# Nanobody variants against a halobacterial ester cyclase

The target was an ester cyclase from Halobacteria, or possibly one domain of it. Its site spanned an acidic helical face (E56, Y57, E60, E63), strand residues (F42 and E45 to R49), a loop from E95 to E100, and a nonpolar helical patch (M130, L131, M134).

Target sequence: MTDTTTRSDGAELAQRLIEEVWSKGQLEVIDEIVSEDYVDYFAGEPNVRGREGLKEYVTETRESFPDFGKDIEGLVVNGDSVALRFTATGTHEGEYGGIEPTGKEISFAGSIFFHIDDGEITATYESADMLGLMEQLDAV

Starting nanobody: QVQLQESGGGLVQAGGSLRLSCAASGSVYRNNVWTWYRQAPGKQREWVATMFLNFLLQYASSVEGRFTLSRDNAKNTVYLQMNSLKPEDTAVYYCNLRRAKTDYWGQGTQVTVSS

Predicted complex (target, then binder):
Amino acid sequence: MTDTTTRSDGAELAQRLIEEVWSKGQLEVIDEIVSEDYVDYFAGEPNVRGREGLKEYVTETRESFPDFGKDIEGLVVNGDSVALRFTATGTHEGEYGGIEPTGKEISFAGSIFFHIDDGEITATYESADMLGLMEQLDAV
Amino acid sequence: QVQLQESGGGLVQAGGSLRLSCAASGSVYRNNVWTWYRQAPGKQREWVATMFLNFLLQYASSVEGRFTLSRDNAKNTVYLQMNSLKPEDTAVYYCNLRRAKTDYWGQGTQVTVSS
């Protein structure tokens, strides 16, 4: 049964990374949708490499914020590129960036540009309001 | 598992400059924390500078304005540029990386500032 209507598209891959991996902690989805050569760039700098690196990074983030989630606010696709805006939310229940848990609820905006190749995510370029997050945690 | 290697220490006259490097082997992410400490003979270890989230920099008041943190994420390396060095800056400098609940330490690099 699979034909052009079941072809993976960039929007679906991006949505699964945000909703299933980041927001639900379903790390096995990474093996399905992320390339072995994957790199995450944050604010223009390499941050995470490969499937195992991403699993570790998601795990560590969700240890700090067990209810961590990203809500997609808008998404556009053009060819092998996807861009989306999100609002991230969570409760600060574990150590994050050297900051002991504060119990505070946080919310911050960000955006991600995805590069797709051969039906897999090969790169993400993320920017987000980390200063706002640190202000909410009373760390600045 | 992460291993740290400091380098760049040495002997320098007061007023001079040195740049320390701390290179990590293994995975390091932006939410991990880099810290420099120093320990002079007979004294307790002293906090020098910390980098949070690859951009947020904090310095001890004794070094602010003279020391600068920077990074090269492609090389998993943090630098401490030390300018206008004083004899009281003489110490072994240690790099620390905090990843989740674990601290990783280098072996230290000696900085000696002569009058």

Residues are numbered sequentially along each chain, not by an antibody scheme. All structures and binding outcomes here came from computation rather than measurement.

## Round 1: F55I and R99H

Consider F55I with R99H: predicted affinity fell far below that of the starting design. In the binder, CDR2 residue F55 had rested on target M130, and CDR3 residue R99 had formed salt bridges with target E56 and E60. The variant could not be placed reliably. Histidine is shorter than arginine and mostly neutral, so lost charge pairing was a plausible cause, though F55I may also have contributed.

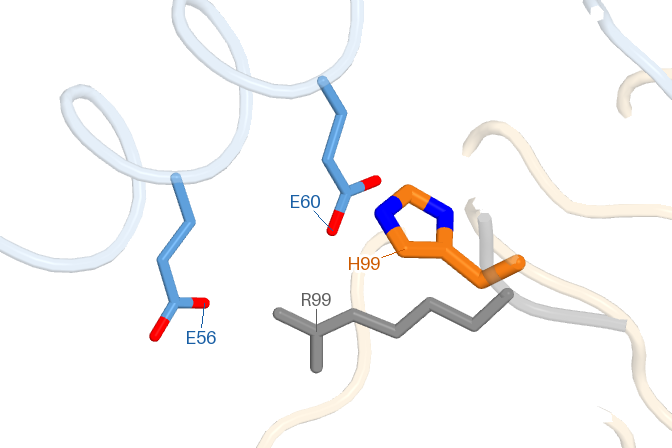
R99H laid onto the earlier pose, with the old side chain gray, the new one orange, and target E56 and E60 blue. In every panel, a dashed line is a polar contact in that particular model; the text follows the consensus of the predictions, so the two can differ.

## Round 2: R99N

The short version for R99N: much worse predicted binding than the start. No dependable binding position emerged, and this time the mutation stood alone. The short, neutral amide of asparagine presumably could not replace the arginine's salt bridges to target E56 and E60.

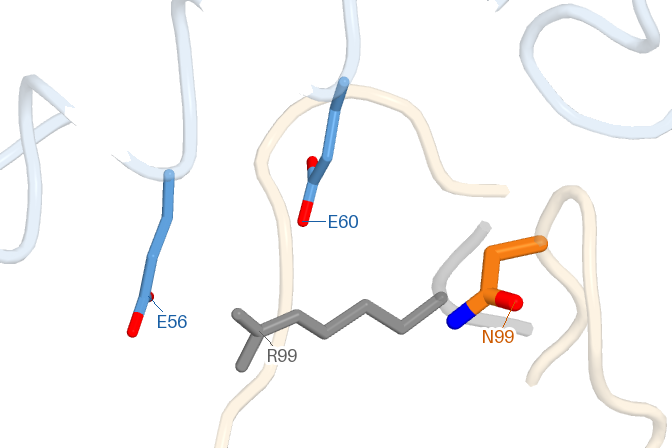
R99N beside target E56 and E60.

## Round 3: Y29F

The call for Y29F was that modelled binding went sharply down from the start. In CDR1, Y29 had lain against target V48, G53, E56, Y57 and E60 and hydrogen-bonded to E56. Phenylalanine kept the ring but lacked the hydroxyl. That group may have mattered in this particular background, but the variant's placement was too uncertain to tell.

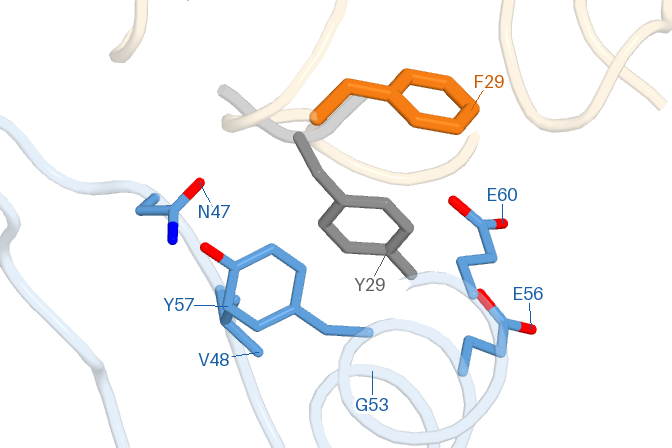
Y29F laid onto the earlier pose, among target N47, V48, G53, E56, Y57 and E60.

## Round 4: Y29D and L53I

With Y29D and L53I, expected affinity sank far below the start, and the interface was poorly defined. Aspartate removed the ring at binder position 29 and would have brought a negative charge near target E56 and E60, a likely repulsion. CDR2 residue L53 had contacted target Y96 and M134, and the effect of reshaping it could not be separated.

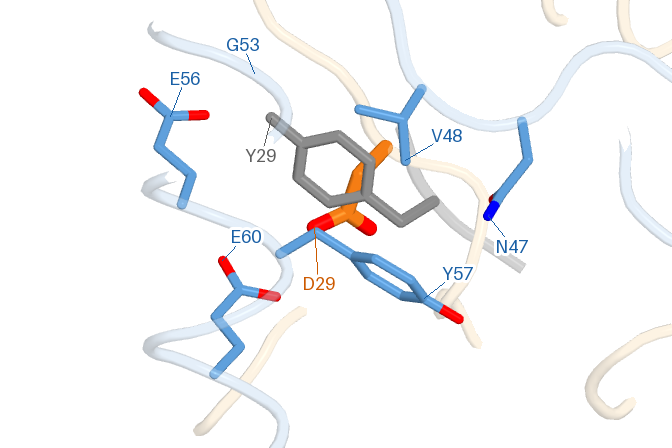
Y29D laid onto the earlier pose, among target N47, V48, G53, E56, Y57 and E60.

## Round 5: N31W and Q58Y

Computed against the start, N31W with Q58Y was strongly negative for binding. CDR1 residue N31 had sat against target Y96, while CDR2 residue Q58 only grazed target A139. Tryptophan may have been too bulky beside Y96, but the paired mutations and an unresolved binding geometry left that open.

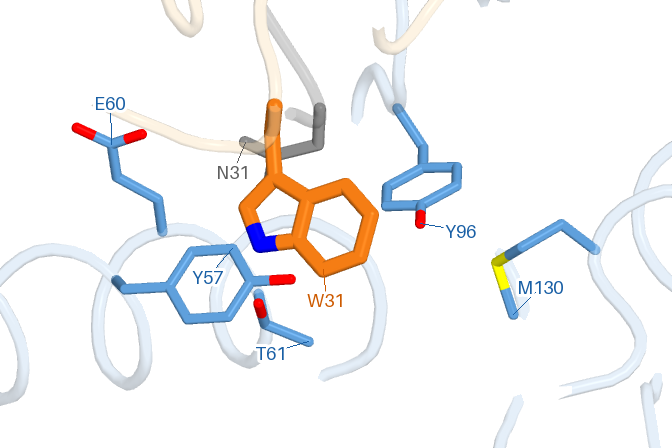
N31W laid onto the earlier pose, near target Y57, E60, T61, Y96 and M130.

## Round 6: R98D and R99N

Consider R98D with R99N: relative to the start, predicted affinity was greatly lowered. In CDR3, R98 had formed a salt bridge with target E95, as R99 had with E56 and E60. No trustworthy complex resulted. Removing both positive charges and adding a negative one probably suited this acidic surface poorly, although R99N alone had already caused a large loss.

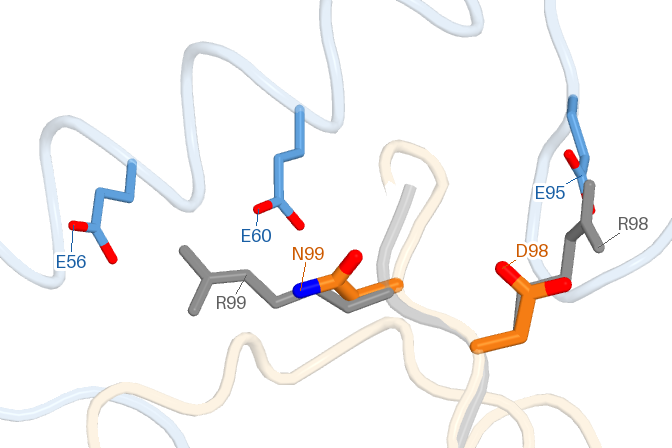
R98D and R99N laid onto the earlier pose, near target E56, E60 and E95.

## Round 7: R30Y and R99G

The short version for R30Y with R99G: worse predicted binding, so the start remained the best design so far. CDR1 residue R30 had touched target F42 and N47, hydrogen-bonding to Y57 and, through its backbone, to N47. Glycine left no side chain to pair with target E56 and E60. The drop was milder than for R99N, but without a reliable pose the contacts could not explain why.

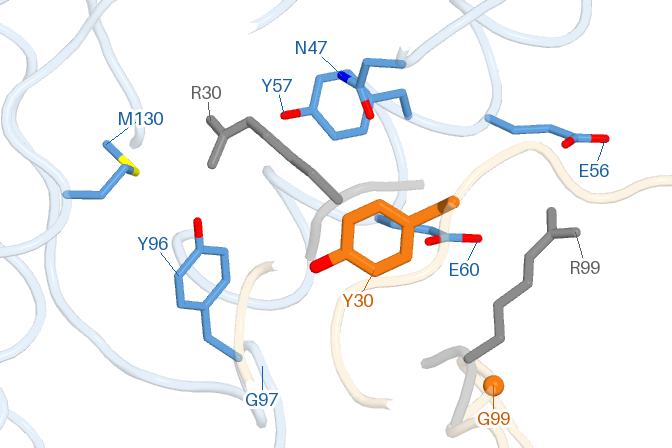
R30Y and R99G laid onto the earlier pose, near target N47, E56, Y57, E60, Y96, G97 and M130.

## Round 8: F52I

The call for F52I was that modelled binding went up, making this the best design so far. CDR2 residue F52 had pressed on target G97, whereas isoleucine only brushed G97 and M134. Binder L53 gained contact with G97, and binder Y29 lost its hydrogen bond to target E56. The smaller side chain may have let its neighbours settle against the target loop. F52I was carried forward.

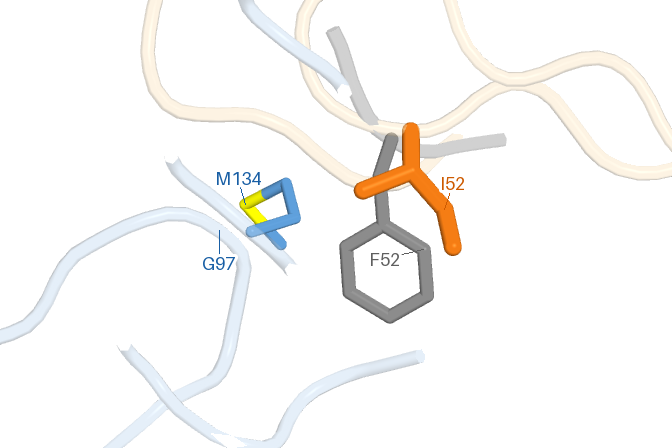
F52I beside target G97 and M134.

## Round 9: N31Y and A100V

With N31Y and A100V added, expected affinity dropped far below that of the F52I design. There, binder N31 had leaned on target Y96 and hydrogen-bonded to E95 and to the backbones of E95 and G97. CDR3 residue A100 had scarcely reached E95. The variant's position was uncertain. Tyrosine might not have fitted the asparagine's compact polar niche, but valine could have shared the blame.

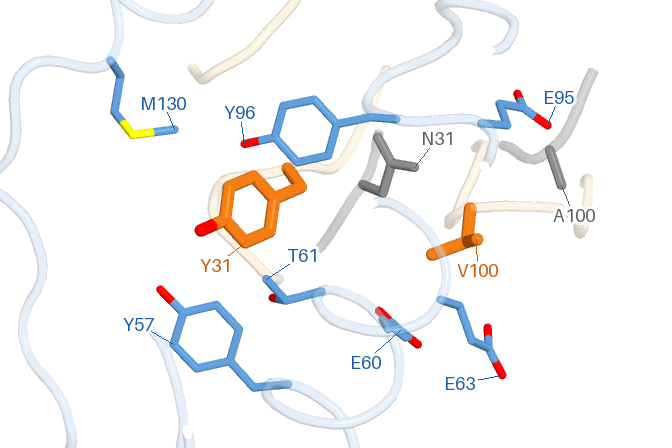
N31Y and A100V near target Y57, E60, T61, E63, E95, Y96 and M130.

## Round 10: R30F

Computed against the F52I design, R30F was positive for binding and was kept. In that design, binder R30 had lain on target Y57, with a backbone hydrogen bond to E60. Phenylalanine instead nestled against target F42 and M130, its backbone bonding to N47, and binder Y29 regained its hydrogen bond to target E56. An uncharged ring plausibly suited those nonpolar neighbours better than arginine did.

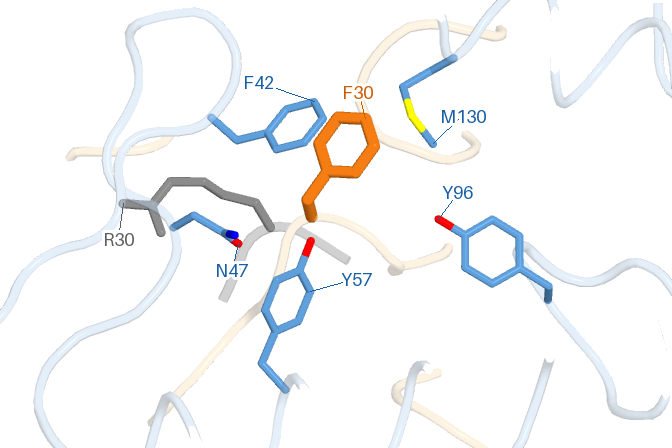
R30F with the old binder laid onto the new pose, near target F42, N47, Y57, Y96 and M130.

## Round 11: V28N

Consider V28N: relative to the best design so far, predicted affinity was lowered, and valine stayed. CDR1 residue V28 had only skimmed target N47, while N28 made a backbone-to-backbone hydrogen bond with target R49. Binder F30 traded its contact with target F42 for one with R49, and binder Y29 lost its bond to target E56. These disturbances may have outweighed the new contacts.

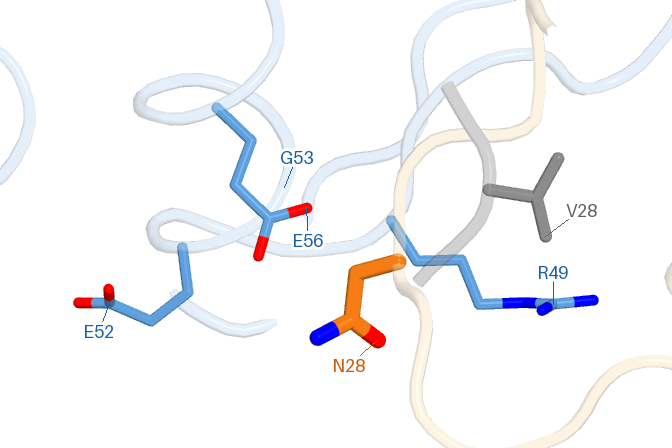
V28N with the old binder laid onto the new pose, near target R49, E52, G53 and E56.

## Round 12: R99K

The short version for R99K: better predicted binding, so it joined F52I and R30F. Lysine preserved the salt bridges to target E56 and E60 and added packing against E60. Elsewhere, binder N73 lost a hydrogen bond to target E45, and binder R98 lost its salt bridge to target E95. Unlike histidine, asparagine or glycine, lysine supplied a full positive charge on a long side chain, and it may have fitted more closely than arginine.

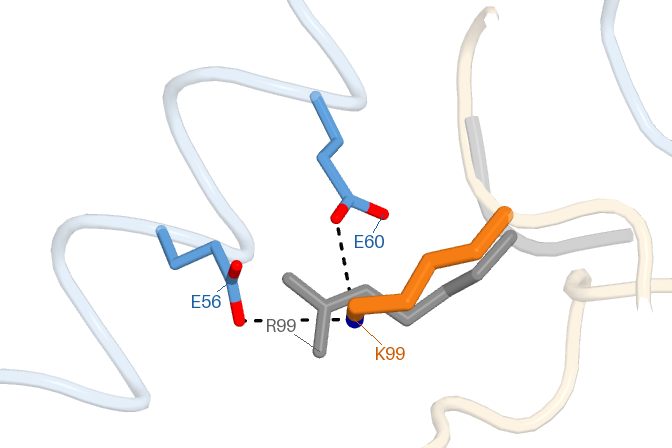
R99K beside target E56 and E60.

## Round 13: Y29F and K101G

The call for Y29F with K101G was that modelled binding went up on the best design so far, and both were kept. Binder F29 still lay against target V48, E56, Y57 and E60, without the tyrosine's hydrogen bonds to E56 and the G53 backbone. CDR3 residue K101 had hardly met target E63, whereas the backbones of G101 and A100 now bonded to target E95. Hydrogen bonds also appeared from binder S27 to target E56, and between the backbones of binder N31 and target G97.

Y29F alone had fared badly in round 3. Glycine's flexibility or the intervening mutations may have made the hydroxyl dispensable, but neither new mutation could be credited separately.

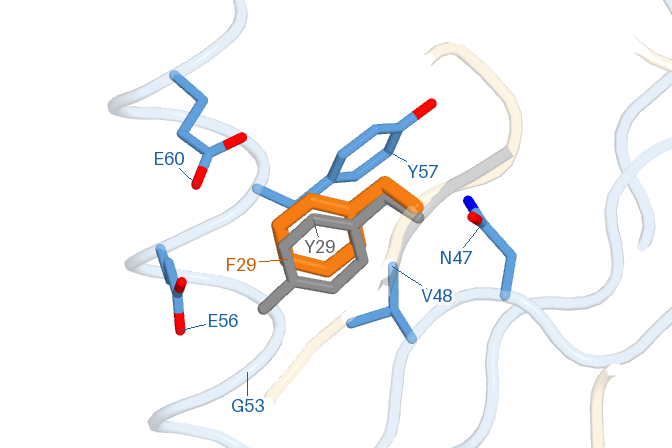
Y29F among target N47, V48, G53, E56, Y57 and E60.

## Round 14: N31P

The N31P variant's expected affinity sank far below the best design so far, and it was set aside. Proline touched target Y96 and G97 but lacked the asparagine's backbone hydrogen bond to G97. Binder K99 also lost its salt bridge to target E56, and binder A100 its bond to target E95, although R98 regained a salt bridge there. With a rigid ring and no backbone NH, proline probably upset the fit against the target loop.

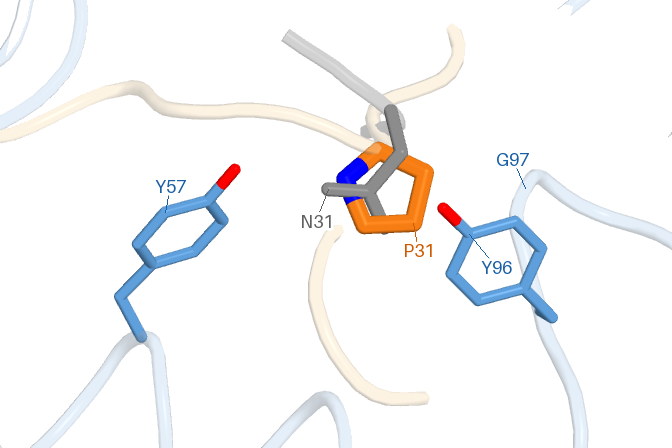
N31P near target Y57, Y96 and G97.

## Round 15: A100K

Computed against the best design so far, A100K was strongly negative for binding and was not kept. Alanine had tucked against target E60, its backbone bonding to E95, while lysine made only glancing contact with either. The binder shifted, and its S27, F29 and F30 lost interactions with target E56, Y57 and F42 respectively, despite gains at Y96 and G97. A long side chain apparently did not fit here, even with a complementary charge.

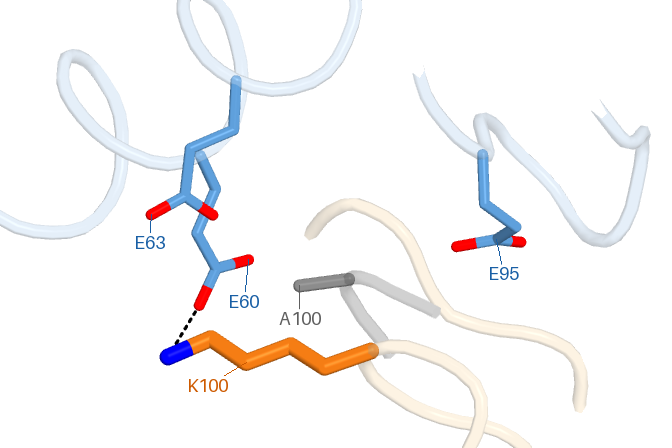
A100K near target E60, E63 and E95.

## The best design and what the target wants

The round 13 design was best overall, with far better predicted binding than the start. It carried Y29F, R30F, F52I, R99K and K101G.

Final sequence: QVQLQESGGGLVQAGGSLRLSCAASGSVFFNNVWTWYRQAPGKQREWVATMILNFLLQYASSVEGRFTLSRDNAKNTVYLQMNSLKPEDTAVYYCNLRKAGTDYWGQGTQVTVSS

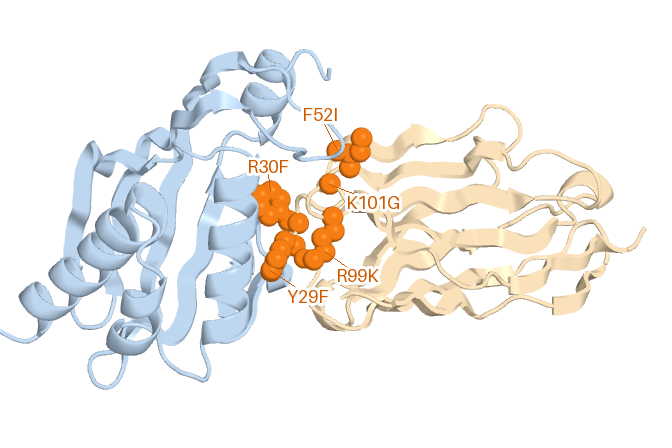
The final complex, with the target pale blue, the binder pale orange, and side chains that differ from the start as orange spheres.

The predictions favored an interface carried mainly by CDR1 and CDR3. In CDR1, that meant aromatic rings at position 29, against target V48 and Y57, and at 30, against F42 and M130, followed by a compact asparagine at 31 beside Y96 and G97. In CDR3, they favored a long cation at 99, preferably lysine, for target E56 and E60. The best design also kept R98 near target E95 and E100, with small residues at 100 and 101 whose backbones reached E95. In CDR2, isoleucine was preferred to phenylalanine at 52, while L53 and F55 covered target M134 and L131.

The predictions argued against losing the charge at 99, and against asparagine at 28, proline at 31 and lysine at 100. Acids at 29 or 98 and large rings at 31 also looked unfavorable, though they were only tried alongside other mutations.